# Side-chain swaps in a minibinder for a Glycomyces anti-anti-sigma factor

The target is an anti-anti-sigma factor from Glycomyces.

Target sequence: MTADPTIGIWPLRIEECECHRDGLTVSGEIDLNGHDEWEHALRLATGRSAAVHLHLAELRFIDVRGVTLLVNIADGLSDGKRIVVHEAPPGLQRVMKVLWPEAGTAIAIEGER

Starting minibinder: MSREEIEEFIEELIETLAEEGNEDAREFLIDAYEEYRNNDRVSPEDLLDFLEILAKRRGDSRLQELYEEFLRRWEASQ

In silico complex, binder last:
């Protein structure tokens, strides 16, 4: 049984990454019930670090609003700050390609690995 | 909006994007349609968000009209 019948069966988890002081490991799903937690974690991390590393290998799903939150936060970053996305799920990459084809100035999408 | 109405609207969007040659956006909508049909991962609010941004970024009056129609029907069903 899921933690909440109205949410997907993989609850969102966001944890600090041991490999980077300013890294986040994100797993589960970002959907209607996860947006507040996602936004809060992004704002906190970008507020304290010039480069935030997102490790998304275990992120099974992200909706359009979840990607929009990421892009909007990155677009509002101070000069020199950035977000580096590692192992972006195909859905995230497609939404960004379709909606923000010029590539964000503050978001770097690293390939696999 | 009913499930059938949402599916019909997504199909219309897919056809419109095919006519415009927006292959990446079309592929996104096909994937979203599968997620909507088979899972509860895509919501009408997601489609509204997608359309709003797409229409704005492309400056496309046809997409803007589709967005406004979807929004009117969605708000009417609330």
């Amino acid at each position: 049984m899921t933690a909440d019948p109205t949410i997907g069966i993989w609850p969102l988890r966001i944890e600090e990454c041991e490999c980077h002081r300013d890294g986040l490991t994100v797993s589960g799903e970002i959907d209607l019930n996860g947006h507040d937690e996602w936004e809060h974690a992004l704002r906190l991390a970008t507020g304290r670090s010039a480069a935030v590393h997102l490790h998304l290998a275990e992120l099974r799903f992200i909706d359009v609003r979840g990607v929009t939150l990421l892009v909007n936060i990155a677009d509002g970053l101070s000069d020199g700050k950035r977000i580096v996305v590692h192992e972006a799920p195909p859905g995230l990459q497609r939404v960004m390609k379709v909606l923000w084809p010029e590539a964000g100035t503050a978001i770097a999408i690293e390939g696999e690995r | 909006m009913s499930r059938e109405e949402i599916e019909e609207f997504i199909e219309e969007l897919i056809e419109t994007l095919a006519e415009e040659g927006n292959e990446d956006a079309r592929e996104f909508l096909i994937d979203a349609y599968e997620e909507y049909r088979n899972n509860d991962r895509v919501s009408p609010e997601d489609l509204l968000d997608f359309l709003e941004i797409l229409a704005k970024r492309r400056g496309d009056s046809r997409l803007q009209e589709l967005y406004e129609e979807f929004l009117r029907r969605w708000e009417a069903s609330q």

All structures and outcomes here are computed predictions, and none has been checked by experiment.

## The binder's helix 2 near target K97

The variant E7R/D24E/D40R is superior by the score and becomes the working design. Binder positions 7 (helix 1) and 40 (a loop) make no lasting contact with the target, before or after. In helix 2, D24 forms a salt bridge with target K97, whereas the longer E24 only grazes target V98 in this model. No single swap can be credited.

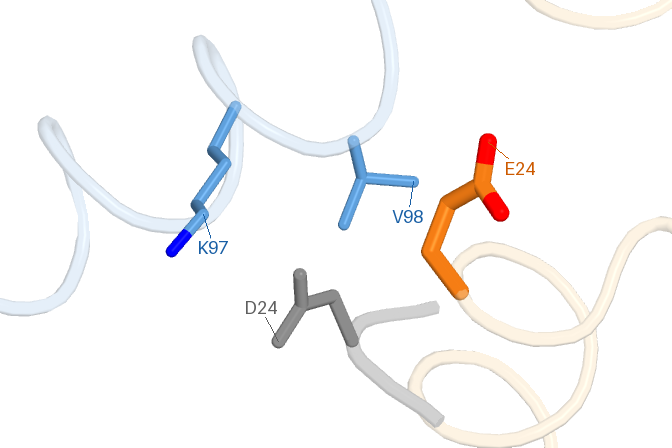
Binder swap D24E beside target K97 and V98, with the old side chain gray, the new one orange and target residues blue. Dashes in these pictures mark polar contacts in a single prediction; the text counts only contacts that most of the models share.

E24S brings a large predicted loss, so E24 stays. The glutamate's light touch on target V98 gives way to a complex that cannot be modelled reliably. Its length or charge may matter more than that contact suggests.

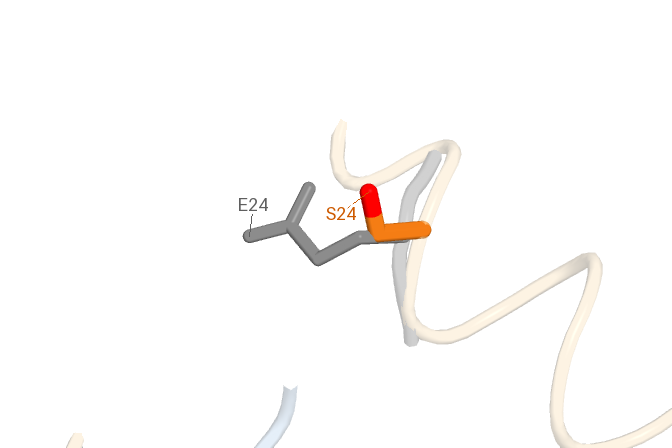
E24S laid onto the working design's pose, with no target residue close enough to draw.

## Helix 3 and the hydrophobic patch

I53V is predicted to bind better and is carried forward. Both side chains, in binder helix 3, rest against target L99 and W100. Valine keeps the branched, nonpolar shape with one carbon fewer and may fit more comfortably, though the contacts show no difference.

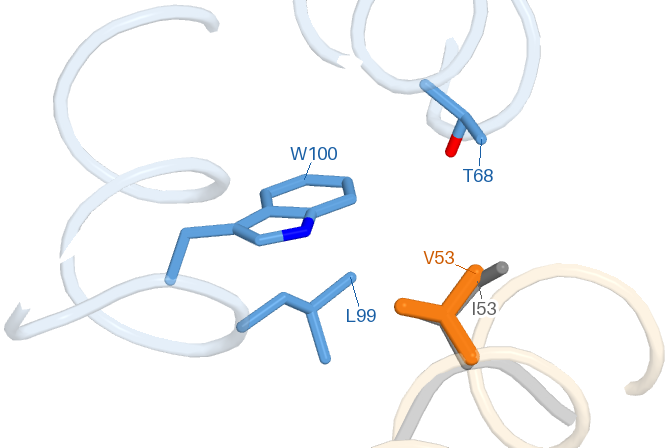
I53V with target T68, L99 and W100.

D46N is inferior by the score and is dropped. D46, in helix 3, sits near the like-charged target D63. Asparagine removes that apparent repulsion, leans on target V64 and hydrogen-bonds to its backbone. These seemingly favorable changes do not explain the result.

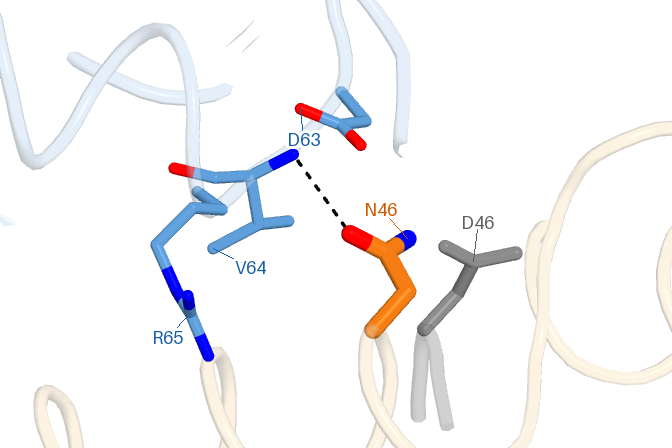
D46N with target D63, V64 and R65.

The variant F28H/F50Q/R57F is predicted to bind far worse and is set aside. In the working design, F28 of helix 2 covers target V64, R94, V95 and V98, and F50 of helix 3 meets V64, V98 and L99. Binder R57 lies against target W100 and hydrogen-bonds to the L99 backbone. The variant has no dependable placement. Making both phenylalanines more polar plausibly weakens the hydrophobic contact, but the swaps cannot be separated.

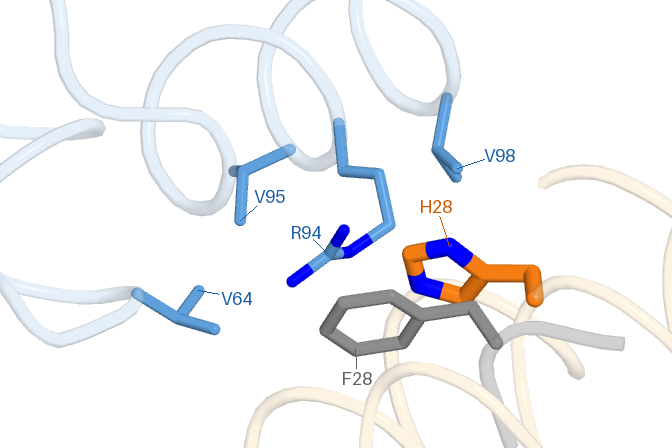
F28H with target V64, R94, V95 and V98.

## Along helix 2

With E24R comes a large predicted loss, and the swap is discarded. As the working design is now modelled, E24 lies along target K97 and forms a salt bridge with it. Arginine would put a positive charge by that lysine, a likely reason the binding mode becomes uncertain.

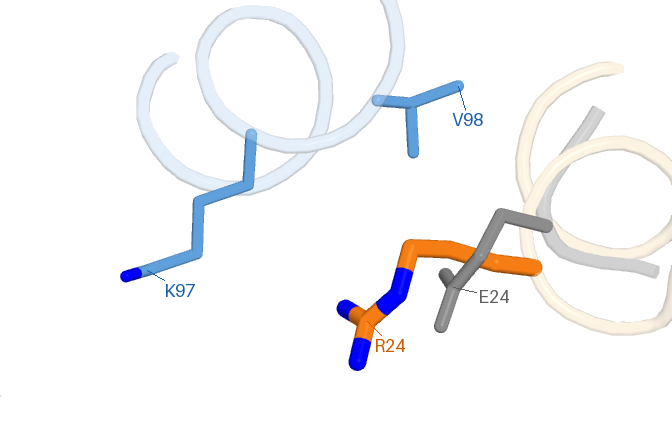
E24R with target K97 and V98.

A25F is far inferior by the score, so alanine remains. Binder A25 just brushes target V98, and with phenylalanine no convincing complex emerges. The gap may be too narrow for a ring.

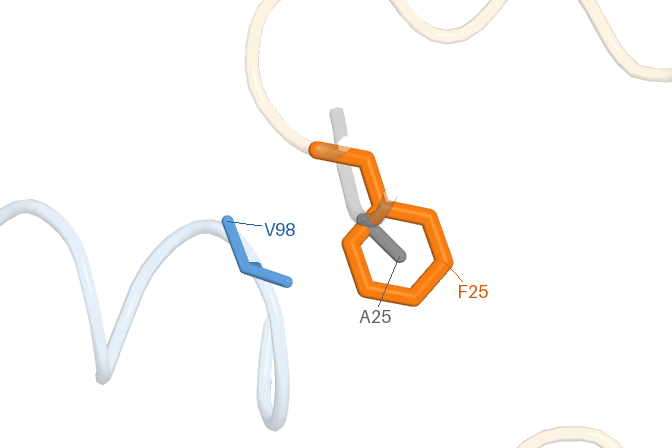
A25F with target V98.

For D31G, the prediction is much worse binding, and the aspartate is kept. The salt bridge from binder D31 to target R94 disappears, and glycine may also loosen helix 2. Helix 3 contacts shift too: D49 leaves target V64, while D46 settles against D63 and V64 and hydrogen-bonds to the R65 backbone. These additions apparently do not compensate.

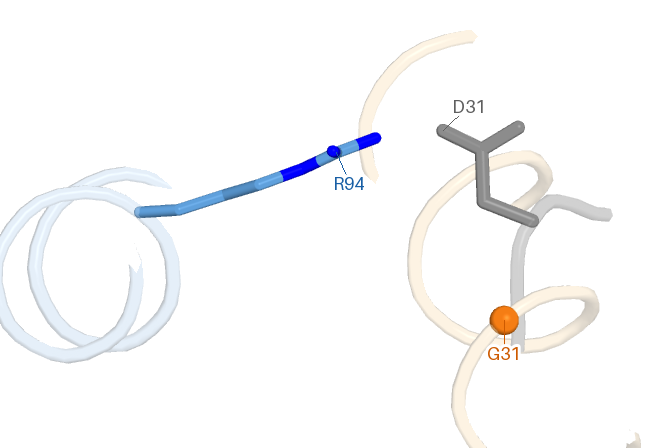
D31G with target R94.

## The binder loop and the target's acidic edge

R41Q gives a predicted loss and is not retained. From the binder's loop, R41 forms salt bridges with target E29 and the target's own D31, and rests on F61. Glutamine keeps the F61 contact and hydrogen-bonds to E29, but being neutral, it probably suits this acidic spot less well.

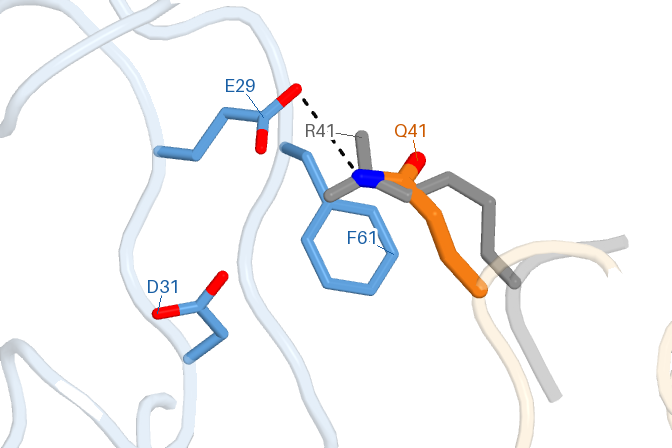
R41Q with target E29, D31 and F61.

E24W/R41N/V53I is far inferior by the score, leaving the working design unchanged. It removes the charges that pair with target K97, E29 and D31, and returns the larger side chain beside L99 and W100. The model cannot settle on a placement, and any of the swaps could contribute.

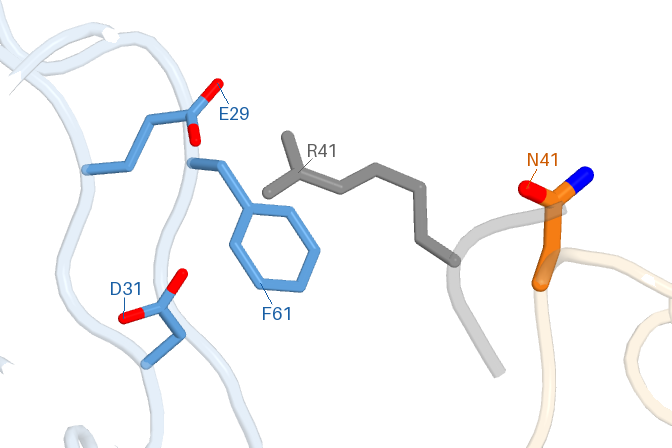
R41N laid onto the working design's pose, with target E29, D31 and F61.

## The aromatic positions

F50Y is predicted to bind much worse, so F50 stays. The phenylalanine nestles among target V64, V98 and L99, while the tyrosine variant has no trustworthy pose. These nonpolar side chains offer a hydroxyl no hydrogen-bond partner and perhaps no room.

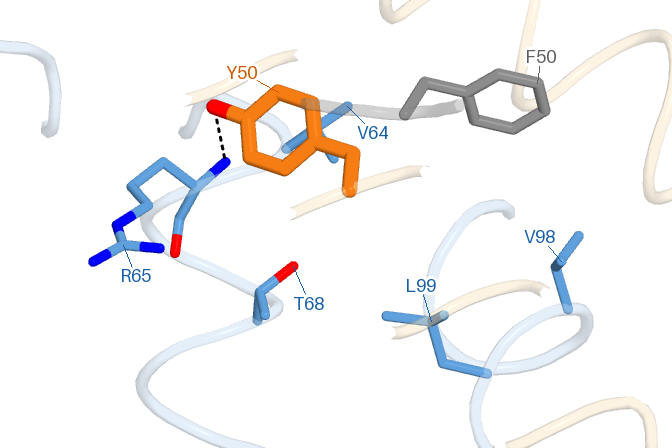
F50Y with target V64, R65, T68, V98 and L99.

F28W yields a predicted gain and joins the working design. Tryptophan retains the contacts with target V64, R94 and V95 but gives up V98. Its broader ring may cover the valines and the arginine's aliphatic stem more fully, although the contacts alone do not establish that.

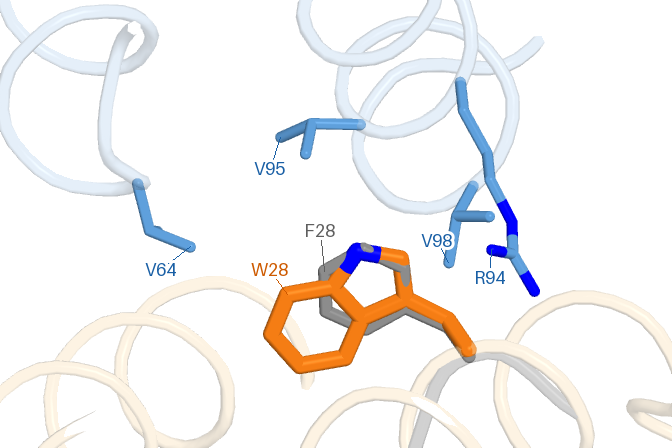
F28W with target V64, R94, V95 and V98.

## Around target R94 and the neighboring surface

The variant D31R/A32K/V42G is far inferior by the score and is dropped. Binder R31 lies against target R94, replacing a salt bridge with like charges. Positions 32 (helix 2) and 42 (loop) have no persistent target contact in either design. Binder E27 loses its backbone hydrogen bond to R94, while D46 gains contact and a backbone hydrogen bond with target V64. Repulsion is a plausible cause, but this variant does not isolate it.

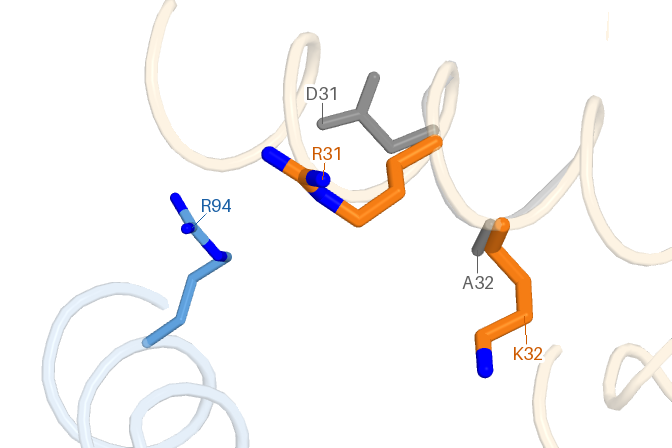
D31R and A32K with target R94.

V53A produces a large predicted loss, and valine is retained. Alanine still touches target L99 and W100, but probably fills the space poorly. With isoleucine also inferior, the site seems to favor an intermediate size.

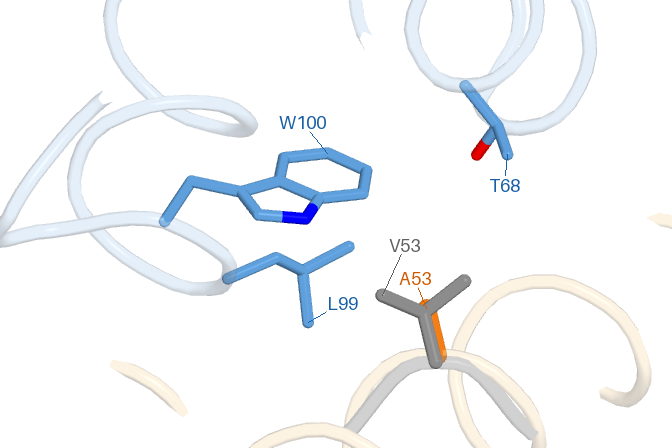
V53A with target T68, L99 and W100.

A32K on its own is predicted to bind far worse and is left out. Alanine makes no regular target contact, and lysine only skims target F61. Binder D46 also gains contacts with target D63 and V64, including a hydrogen bond to the V64 backbone. The contacts give no clear cause, but the result shows that the earlier triple swap's loss need not come from D31R alone.

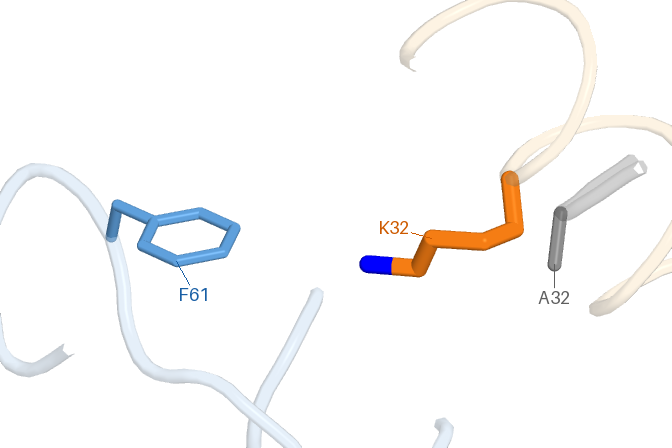
A32K with target F61.

W28E is much inferior by the score, so tryptophan stays. The ring spanning target V64, R94 and V95 is gone, and the complex becomes uncertain. Glutamate could in principle pair with R94, but nonpolar coverage appears to matter more here.

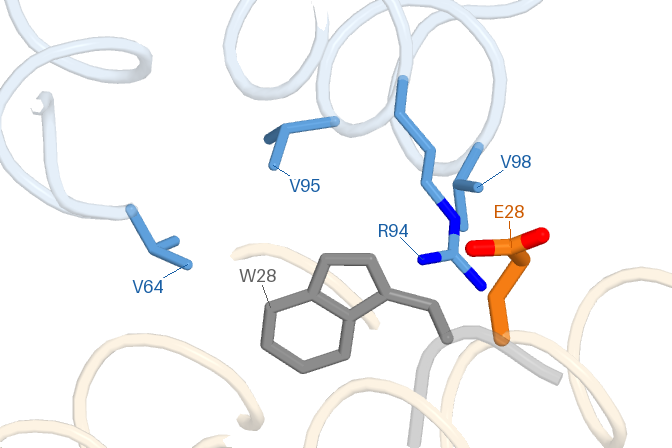
W28E laid onto the working design's pose, with target V64, R94, V95 and V98.

## What the target wants

The best design carries E7R/D24E/F28W/D40R/I53V. It has a confidently modelled interface and is predicted to bind far better than the start.

Best design: MSREEIREFIEELIETLAEEGNEEAREWLIDAYEEYRNNRRVSPEDLLDFLEVLAKRRGDSRLQELYEEFLRRWEASQ

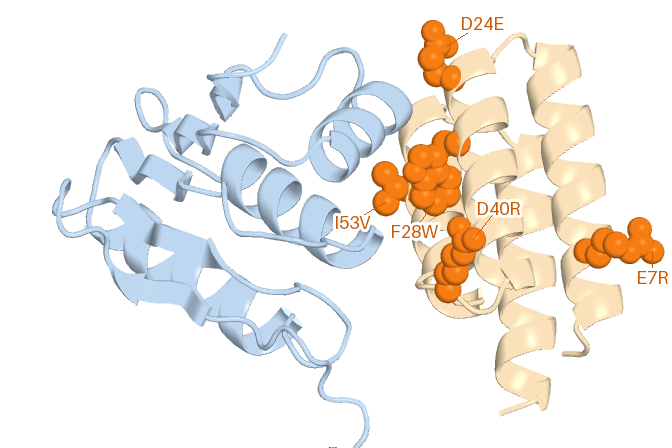
The whole complex, with the target pale blue, the binder pale orange and side chains that differ from the start as orange spheres.

The predictions favor a closely fitted nonpolar center over target V64, V95, V98, L99 and W100. On the binder, that means a large aromatic at 28, preferably tryptophan, phenylalanine at 50 and valine at 53. Binder L54 and R57 add contacts with target L99 and W100 respectively, though neither is varied alone.

Around that center, they favor complementary charges: binder D31 for target R94, R41 for the acidic spot at E29, and E24 near K97, although that last pairing is not seen in every model. Binder D49 also bridges to target R65 but is never swapped. Aspartate is preferred to asparagine at 46 despite the nearby target D63.

The predictions argue against glutamate at 28, tyrosine at 50, alanine at 53, and removing or reversing the paired charges. They also favor keeping alanine at 25 and 32, where the larger side chains tried bring large predicted losses even though the alanines make little or no target contact.